# Side-chain swaps in a minibinder against a sigma-70 region 2 protein

The target is an RNA polymerase sigma-70 region 2 domain-containing protein from Bacillota.

Target sequence: MRQTKNAMDDLIQKNLTDNYQKYYRLAYSYVHNEADAMDIVQEGAYKAILKSGLLENPDYVGTWIYRIMVNEALSFIRKQKHPFEELNEEFQPSTADQYEDIDLKRAIEQLGEPDGTIIKLRFYEDMKLEQIADILDENLNSIKSRLYRSLKRLRFSLE

Starting binder sequence: SKLEAFLAENWDKLTPNRREAAKRSVKRFKSQFRKLKKEGVEGYEKIMEYYGAAVIFGFAPAIAN

The predicted pose of the binder on its target:
């Protein structure tokens, strides 16, 4: 069923509210900072609502919003000066956050992009490779090749 | 705004980190609202209504605990 602009805006808003915690956790995996992760998701949500007229097929709302969130997270990192070093200066391990595996975080960072994002979408979001390809605007075989190479590199880095 | 009212009602339930995030969220909300209004963007009230609702849902899990 095709939707009017208001109906598409409602679908997008529902997706954002239903899935906010998933988008937050994805953003957190890039910046490892609560306030920064919320900034990323809020900017992505704003862009999704503002640009809702660009989406014609309501079946693609989820993939389209993920693409916006990934792009916002990567843009945020490009503008930041060493987010993990700043987080370490402010990090309080008492009761605030679960302590993450620093070696895994660094190994994923060293993969670079898009490989780091592929790993996050596949294993943090439990996303099928076909959807990852759609989010990143890449063909499926390219995603498969990058995933398998990335897993090999992660295994080597963590040994 | 509904965002400000929600955060005011629940301020005591937020951790210090979440209070910092809430202050940033309100500042961003107000800045975006003023920008859209000044630029004459059609439907800006509805855009900001949807955005505010999404932000409130981002804080709900922190308040429930």

All structures here, and the effect of every swap, are computed predictions rather than measurements.

1. Swapping I47L into the starting binder, our first reference, leaves predicted affinity about the same. In the binder's third helix, I47 rests against target I49, while leucine touches both I49 and target Q13. The binder also shifts, gaining contacts through its S25, K35 and L36 and losing some through its Y50, V55 and F59. These gains and losses may cancel, and the starting binder remains the reference.

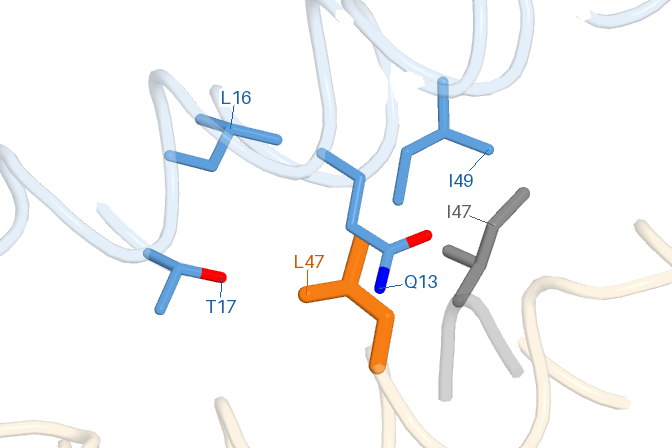
I47L beside target Q13, L16, T17 and I49, with the old binder overlaid on the new pose, the old side chain gray, the new one orange and target residues blue. These views use one predicted model apiece and draw its polar contacts as dashes; the text goes by what most predictions agree on, which may be fewer bonds.

2. With R18Q, predicted affinity rises. The arginine, in the binder's second helix, lies against target E34 and M38 and forms a salt bridge with E34. Glutamine replaces all this with a hydrogen bond to E34. The contacts alone do not explain the gain, though a shorter, neutral side chain may cost less to hold in place and strip of water. This design becomes the reference.

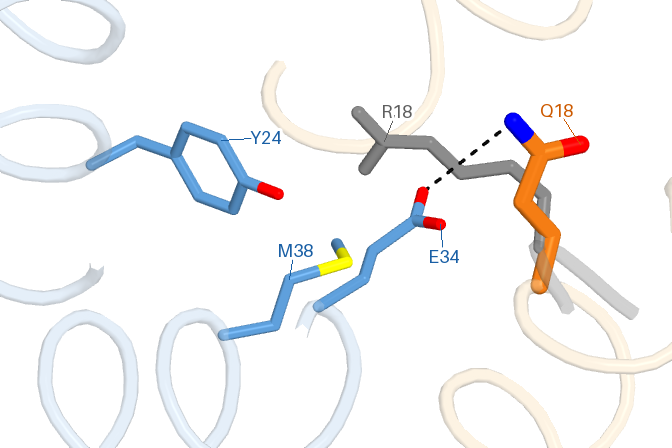
R18Q with target Y24, E34 and M38.

3. Predicted affinity falls sharply with S25I. The binder's S25, in the second helix, hydrogen-bonds to target Q42, and with isoleucine there the binder cannot be placed reliably on the target. Trading a small hydroxyl-bearing side chain for a branched hydrocarbon probably both removes the bond and crowds the site. The swap is dropped.

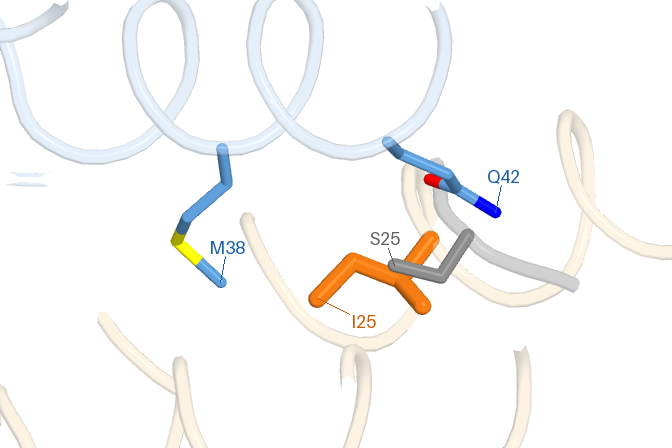
S25I with target M38 and Q42.

4. A21S lowers predicted affinity. The methyl group of A21, on the binder's second helix, sits against target A35, whereas the serine design has no dependable modelled arrangement. A plausible reading is that this close, nonpolar contact offers a hydroxyl nothing to replace the water it gives up. The reference keeps alanine.

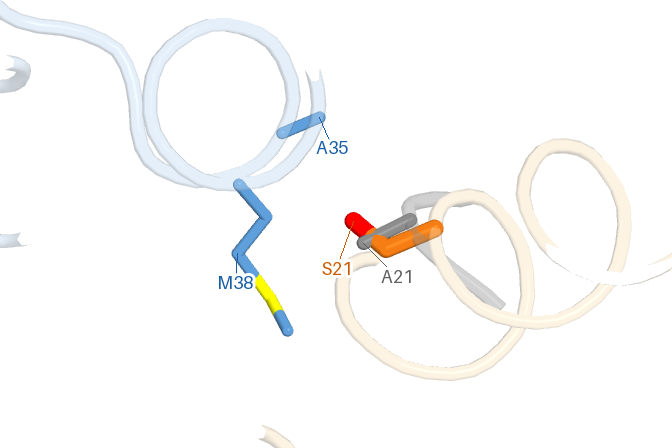
A21S near target A35 and M38.

5. N17E brings a large fall in predicted affinity. In the binder's second helix, N17 only grazes target E34, yet glutamate there leaves the whole complex uncertain. Repulsion is a likely cause, since the new negative charge would sit near an acidic stretch of the target that includes E34, D36 and D39. N17 stays.

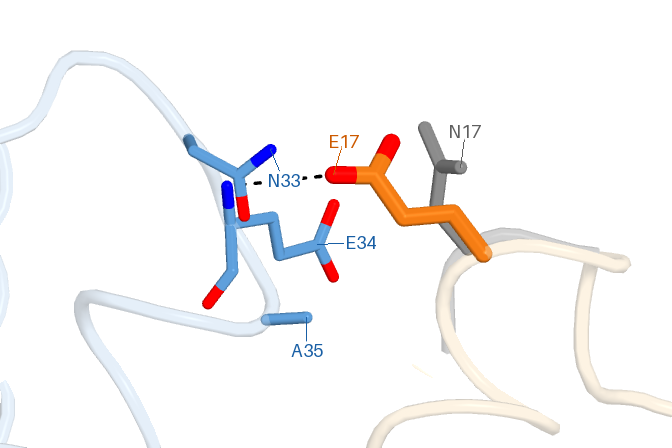
N17E beside target N33, E34 and A35.

6. With M48E, predicted affinity drops steeply. M48, in the binder's third helix, makes only glancing contact with target Y46, and the glutamate design yields no trustworthy pose. So small a contact hardly accounts for the loss. Methionine may instead support the binder's own packing, a role that would suit a charged group poorly. The reference is unchanged.

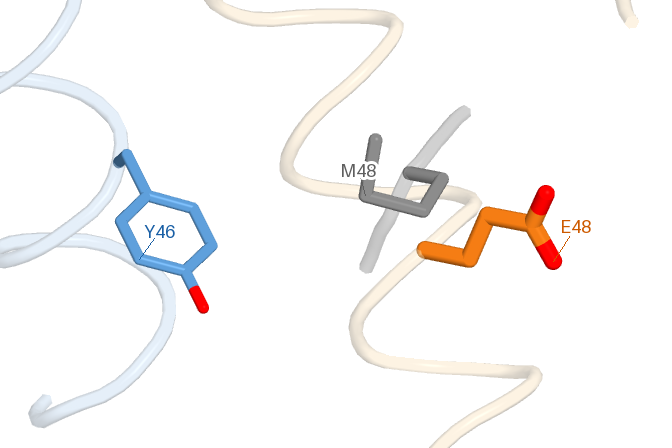
M48E next to target Y46.

7. Y50R raises predicted affinity. The tyrosine, on the binder's third helix, lies against target D9, Q13 and I49 and hydrogen-bonds to target D10. Arginine preserves that packing, forms a salt bridge with D10 and adds a backbone hydrogen bond with Q13, although binder I47 loses touch with target I49. Its long stem and positive tip seem well matched to a patch that mixes nonpolar and acidic groups. The reference now carries R18Q/Y50R.

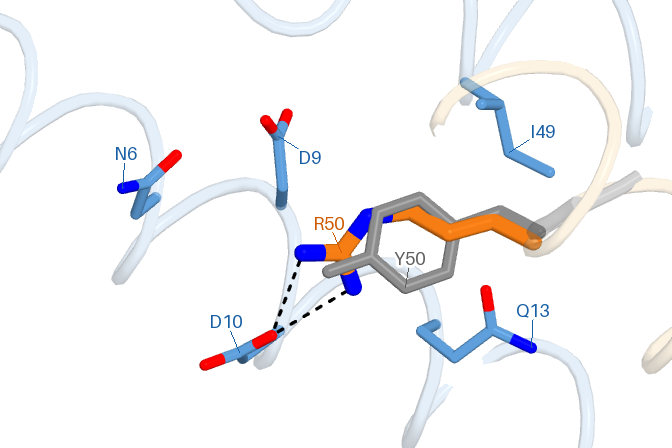
Y50R among target N6, D9, D10, Q13 and I49.

8. Predicted affinity falls a long way with Y51L. The ring of Y51, in the binder's third helix, presses against target Q42 and Y46, and the leucine design cannot be positioned with confidence. Leucine is hydrophobic but probably lacks the reach and flat face needed to span those residues. Tyrosine is retained.

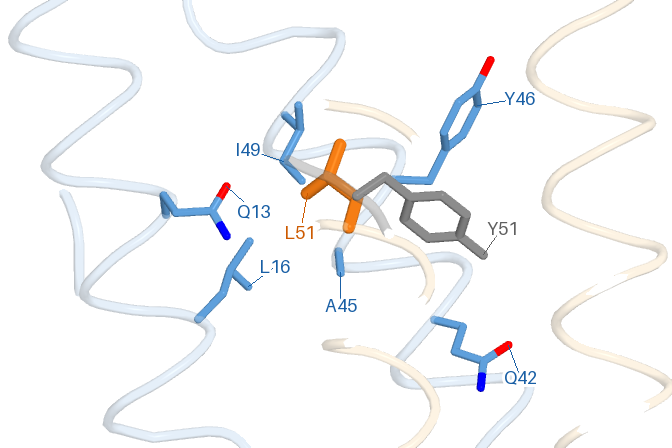
Y51L, with the variant overlaid on the earlier design's pose, among target Q13, L16, Q42, A45, Y46 and I49.

9. E42Q makes no appreciable difference to predicted affinity. This binder position lies in a loop, where neither glutamate nor glutamine keeps a consistent contact with the target. Its charge therefore seems to matter little to the interface, and the swap is not carried forward.

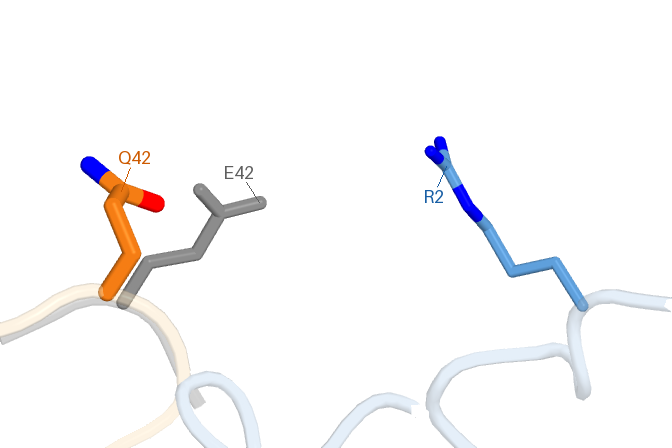
The binder's E42Q swap with target R2.

10. R28N causes predicted affinity to fall. In the reference, R28 extends from the binder's second helix to lie along target D39 and form a salt bridge with it. Asparagine is shorter and uncharged, and scarcely reaches D39. The lost reach and charge pairing probably explain the decline, so R28 stays.

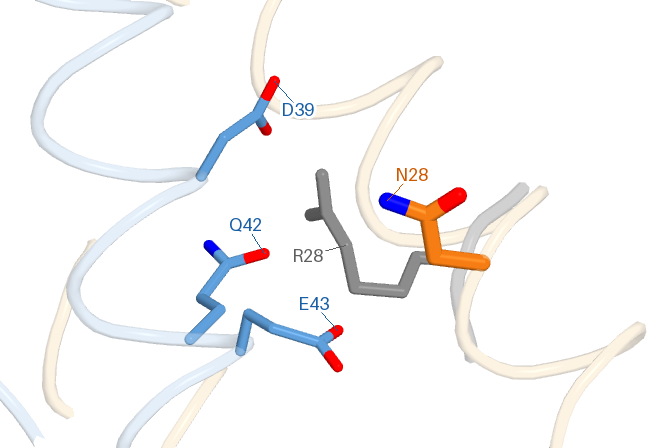
R28N facing target D39, Q42 and E43.

11. With F59I, predicted affinity falls heavily. The phenyl ring of F59, in the binder's third helix, rests on target M38, which isoleucine merely brushes. Methionine often packs well against aromatic rings, and a shorter, branched side chain apparently cannot fill the same space. The reference keeps F59.

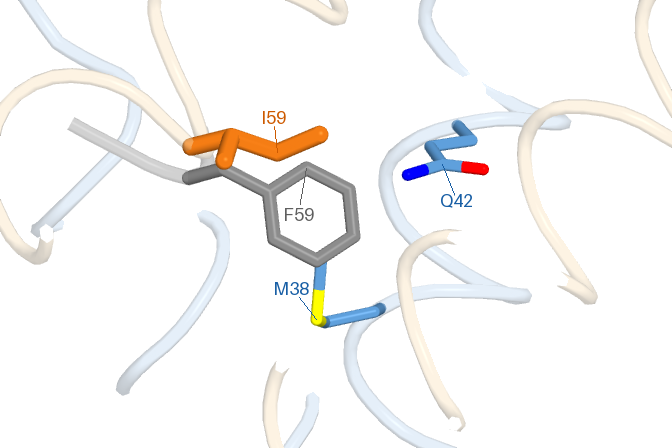
F59I with target M38 and Q42.

12. M48Y sends predicted affinity far below that of the reference. The light contact between binder M48 and target Y46 disappears, and tyrosine finds no lasting partner on the target, although binder I47 regains target I49. With both glutamate and tyrosine faring badly, this position may need a flexible, nonpolar side chain that fits within the binder itself. M48 is kept.

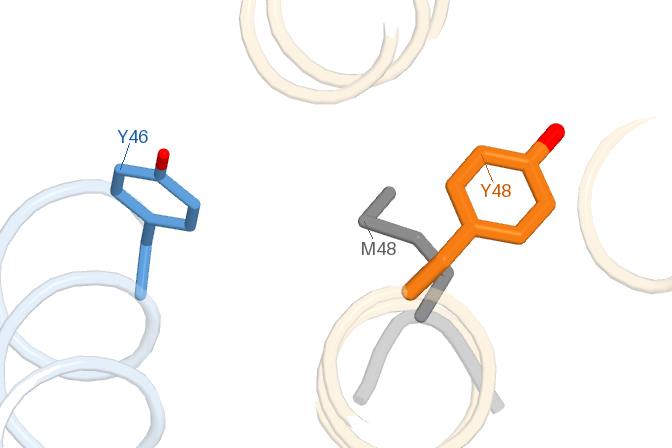
M48Y next to target Y46.

13. Predicted affinity drops sharply with G58N. G58, in the binder's third helix, only skims target Y20, Q21 and M38. Asparagine packs against M38 and hydrogen-bonds to its backbone, while binder R24 loses contact with target A35. Added contacts evidently need not mean a better design: glycine may allow a close approach or a backbone shape that asparagine disturbs. The swap is discarded.

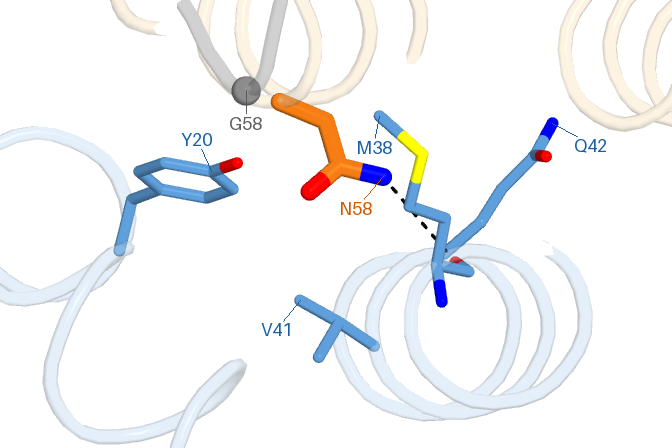
G58N among target Y20, M38, V41 and Q42.

14. S25I, now made on the R18Q/Y50R reference, again lowers predicted affinity greatly. This time the contacts can be read: isoleucine leans on target Q42 in place of serine's hydrogen bond, and binder E20 picks up a contact with target A35. Nonpolar packing appears to be a poor substitute for the small polar contact with Q42. Serine stays.

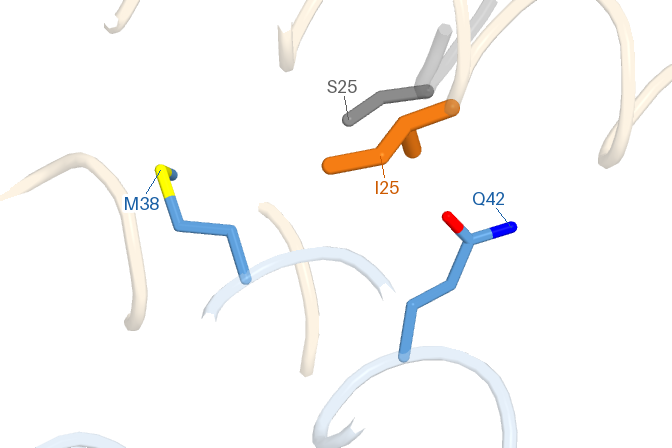
S25I beside target M38 and Q42.

15. S25H also produces a steep fall in predicted affinity. Where binder S25 bonds to target Q42, histidine leaves no reliable picture of the complex. Histidine can form hydrogen bonds, so polarity alone seems insufficient. Together with the isoleucine designs, this suggests a site that depends on serine's small size and bonding geometry. The reference stands.

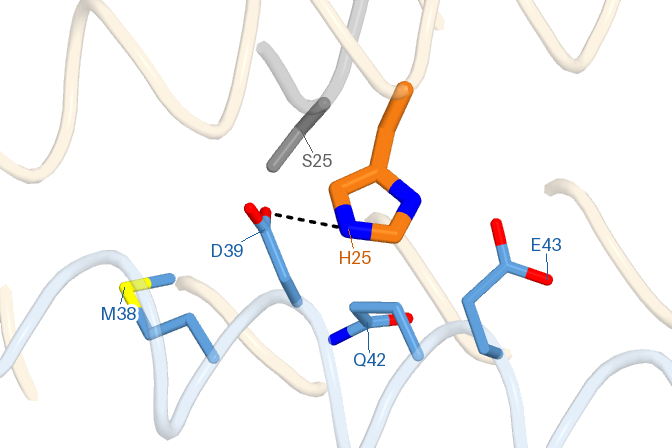
S25H with target M38, D39, Q42 and E43.

16. With Q32M, predicted affinity plunges. In the reference, Q32 on the binder's second helix hydrogen-bonds to target E43 and rests against target Y46, whereas the placement of the methionine design is uncertain. Methionine has a similar length but no amide, which points to the polar tip as the likely requirement. Q32 is retained.

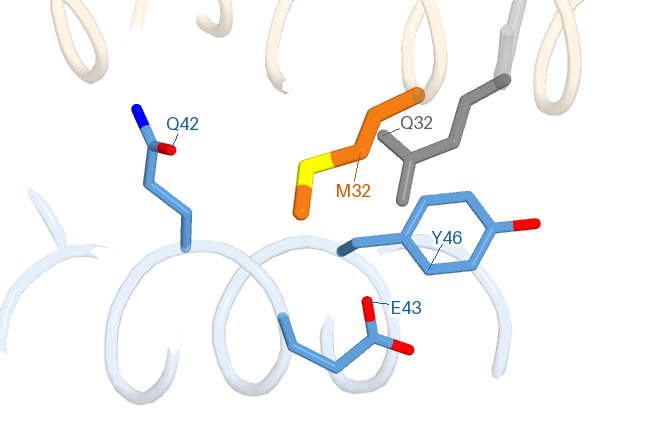
Q32M near target Q42, E43 and Y46.

17. Predicted affinity rises with P61L. Proline, late in the binder's third helix, touches target Q21. Leucine keeps that contact and extends to target Y20, although binder R24 no longer rests on target A35. Covering the tyrosine with a larger nonpolar side chain probably helps, and removing proline may also ease the helix. R18Q/Y50R/P61L becomes the reference.

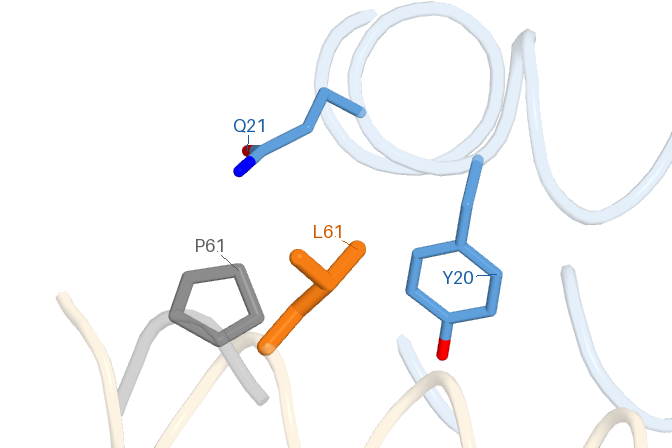
P61L with target Y20 and Q21.

18. L61I holds predicted affinity roughly level. At this binder position, isoleucine lies against target Y20 and Q21 just as leucine does, suggesting that the patch accepts nonpolar bulk with either pattern of branching. The reference keeps leucine.

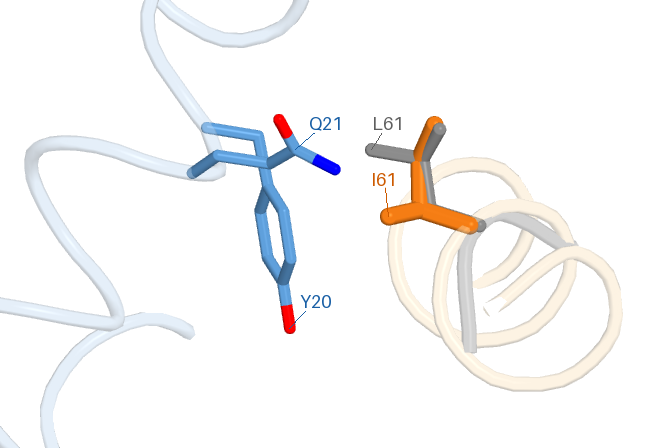
L61I with target Y20 and Q21.

The best design overall is R18Q/Y50R/P61L. Its predicted affinity is far above that of the starting binder, and its interface is modelled with confidence.

Final binder sequence: SKLEAFLAENWDKLTPNQREAAKRSVKRFKSQFRKLKKEGVEGYEKIMERYGAAVIFGFALAIAN

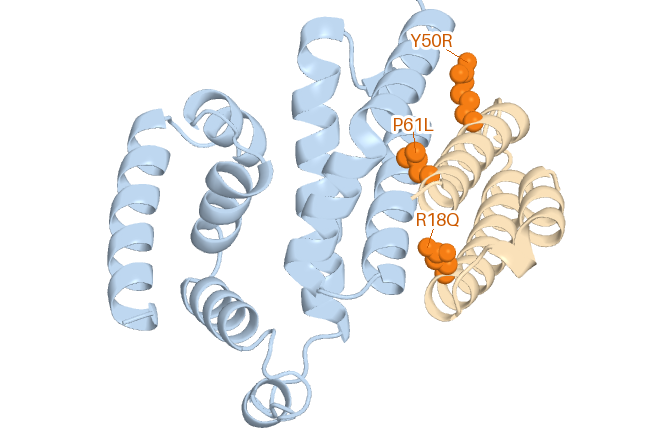
The whole final complex, with the target pale blue, the binder pale orange and the side chains changed by R18Q/Y50R/P61L as orange spheres.

Against this target, the predictions favor a largely polar second helix on the binder. Neutral Q18 hydrogen-bonds to target E34 and does better than arginine, while binder R24 forms salt bridges with target D36 and D39, and binder R28 also pairs with D39. Small residues suit the positions between them: binder A21 against target A35 and M38, and binder S25 bonding to target Q42. The amide side chain of binder Q32 serves target E43 and Y46.

On the third helix, the predictions favor aromatic and nonpolar packing, along with an arginine at binder position 50 to pair with target D10. Binder Y51 covers target Q42 and Y46, binder F59 covers target M38, and leucine or isoleucine at binder position 61 meets target Y20 and Q21. The binder's I47, V55 and F57, with L36 from the second helix, add further modelled packing.

The binder changes that the predictions disfavor are a negative charge at 17, a hydroxyl at 21, bulk at 25, a short neutral residue at 28, loss of the amide at 32, and smaller aliphatic side chains in place of the rings at 51 and 59. They also favor keeping binder M48 and G58, however lightly these touch the target.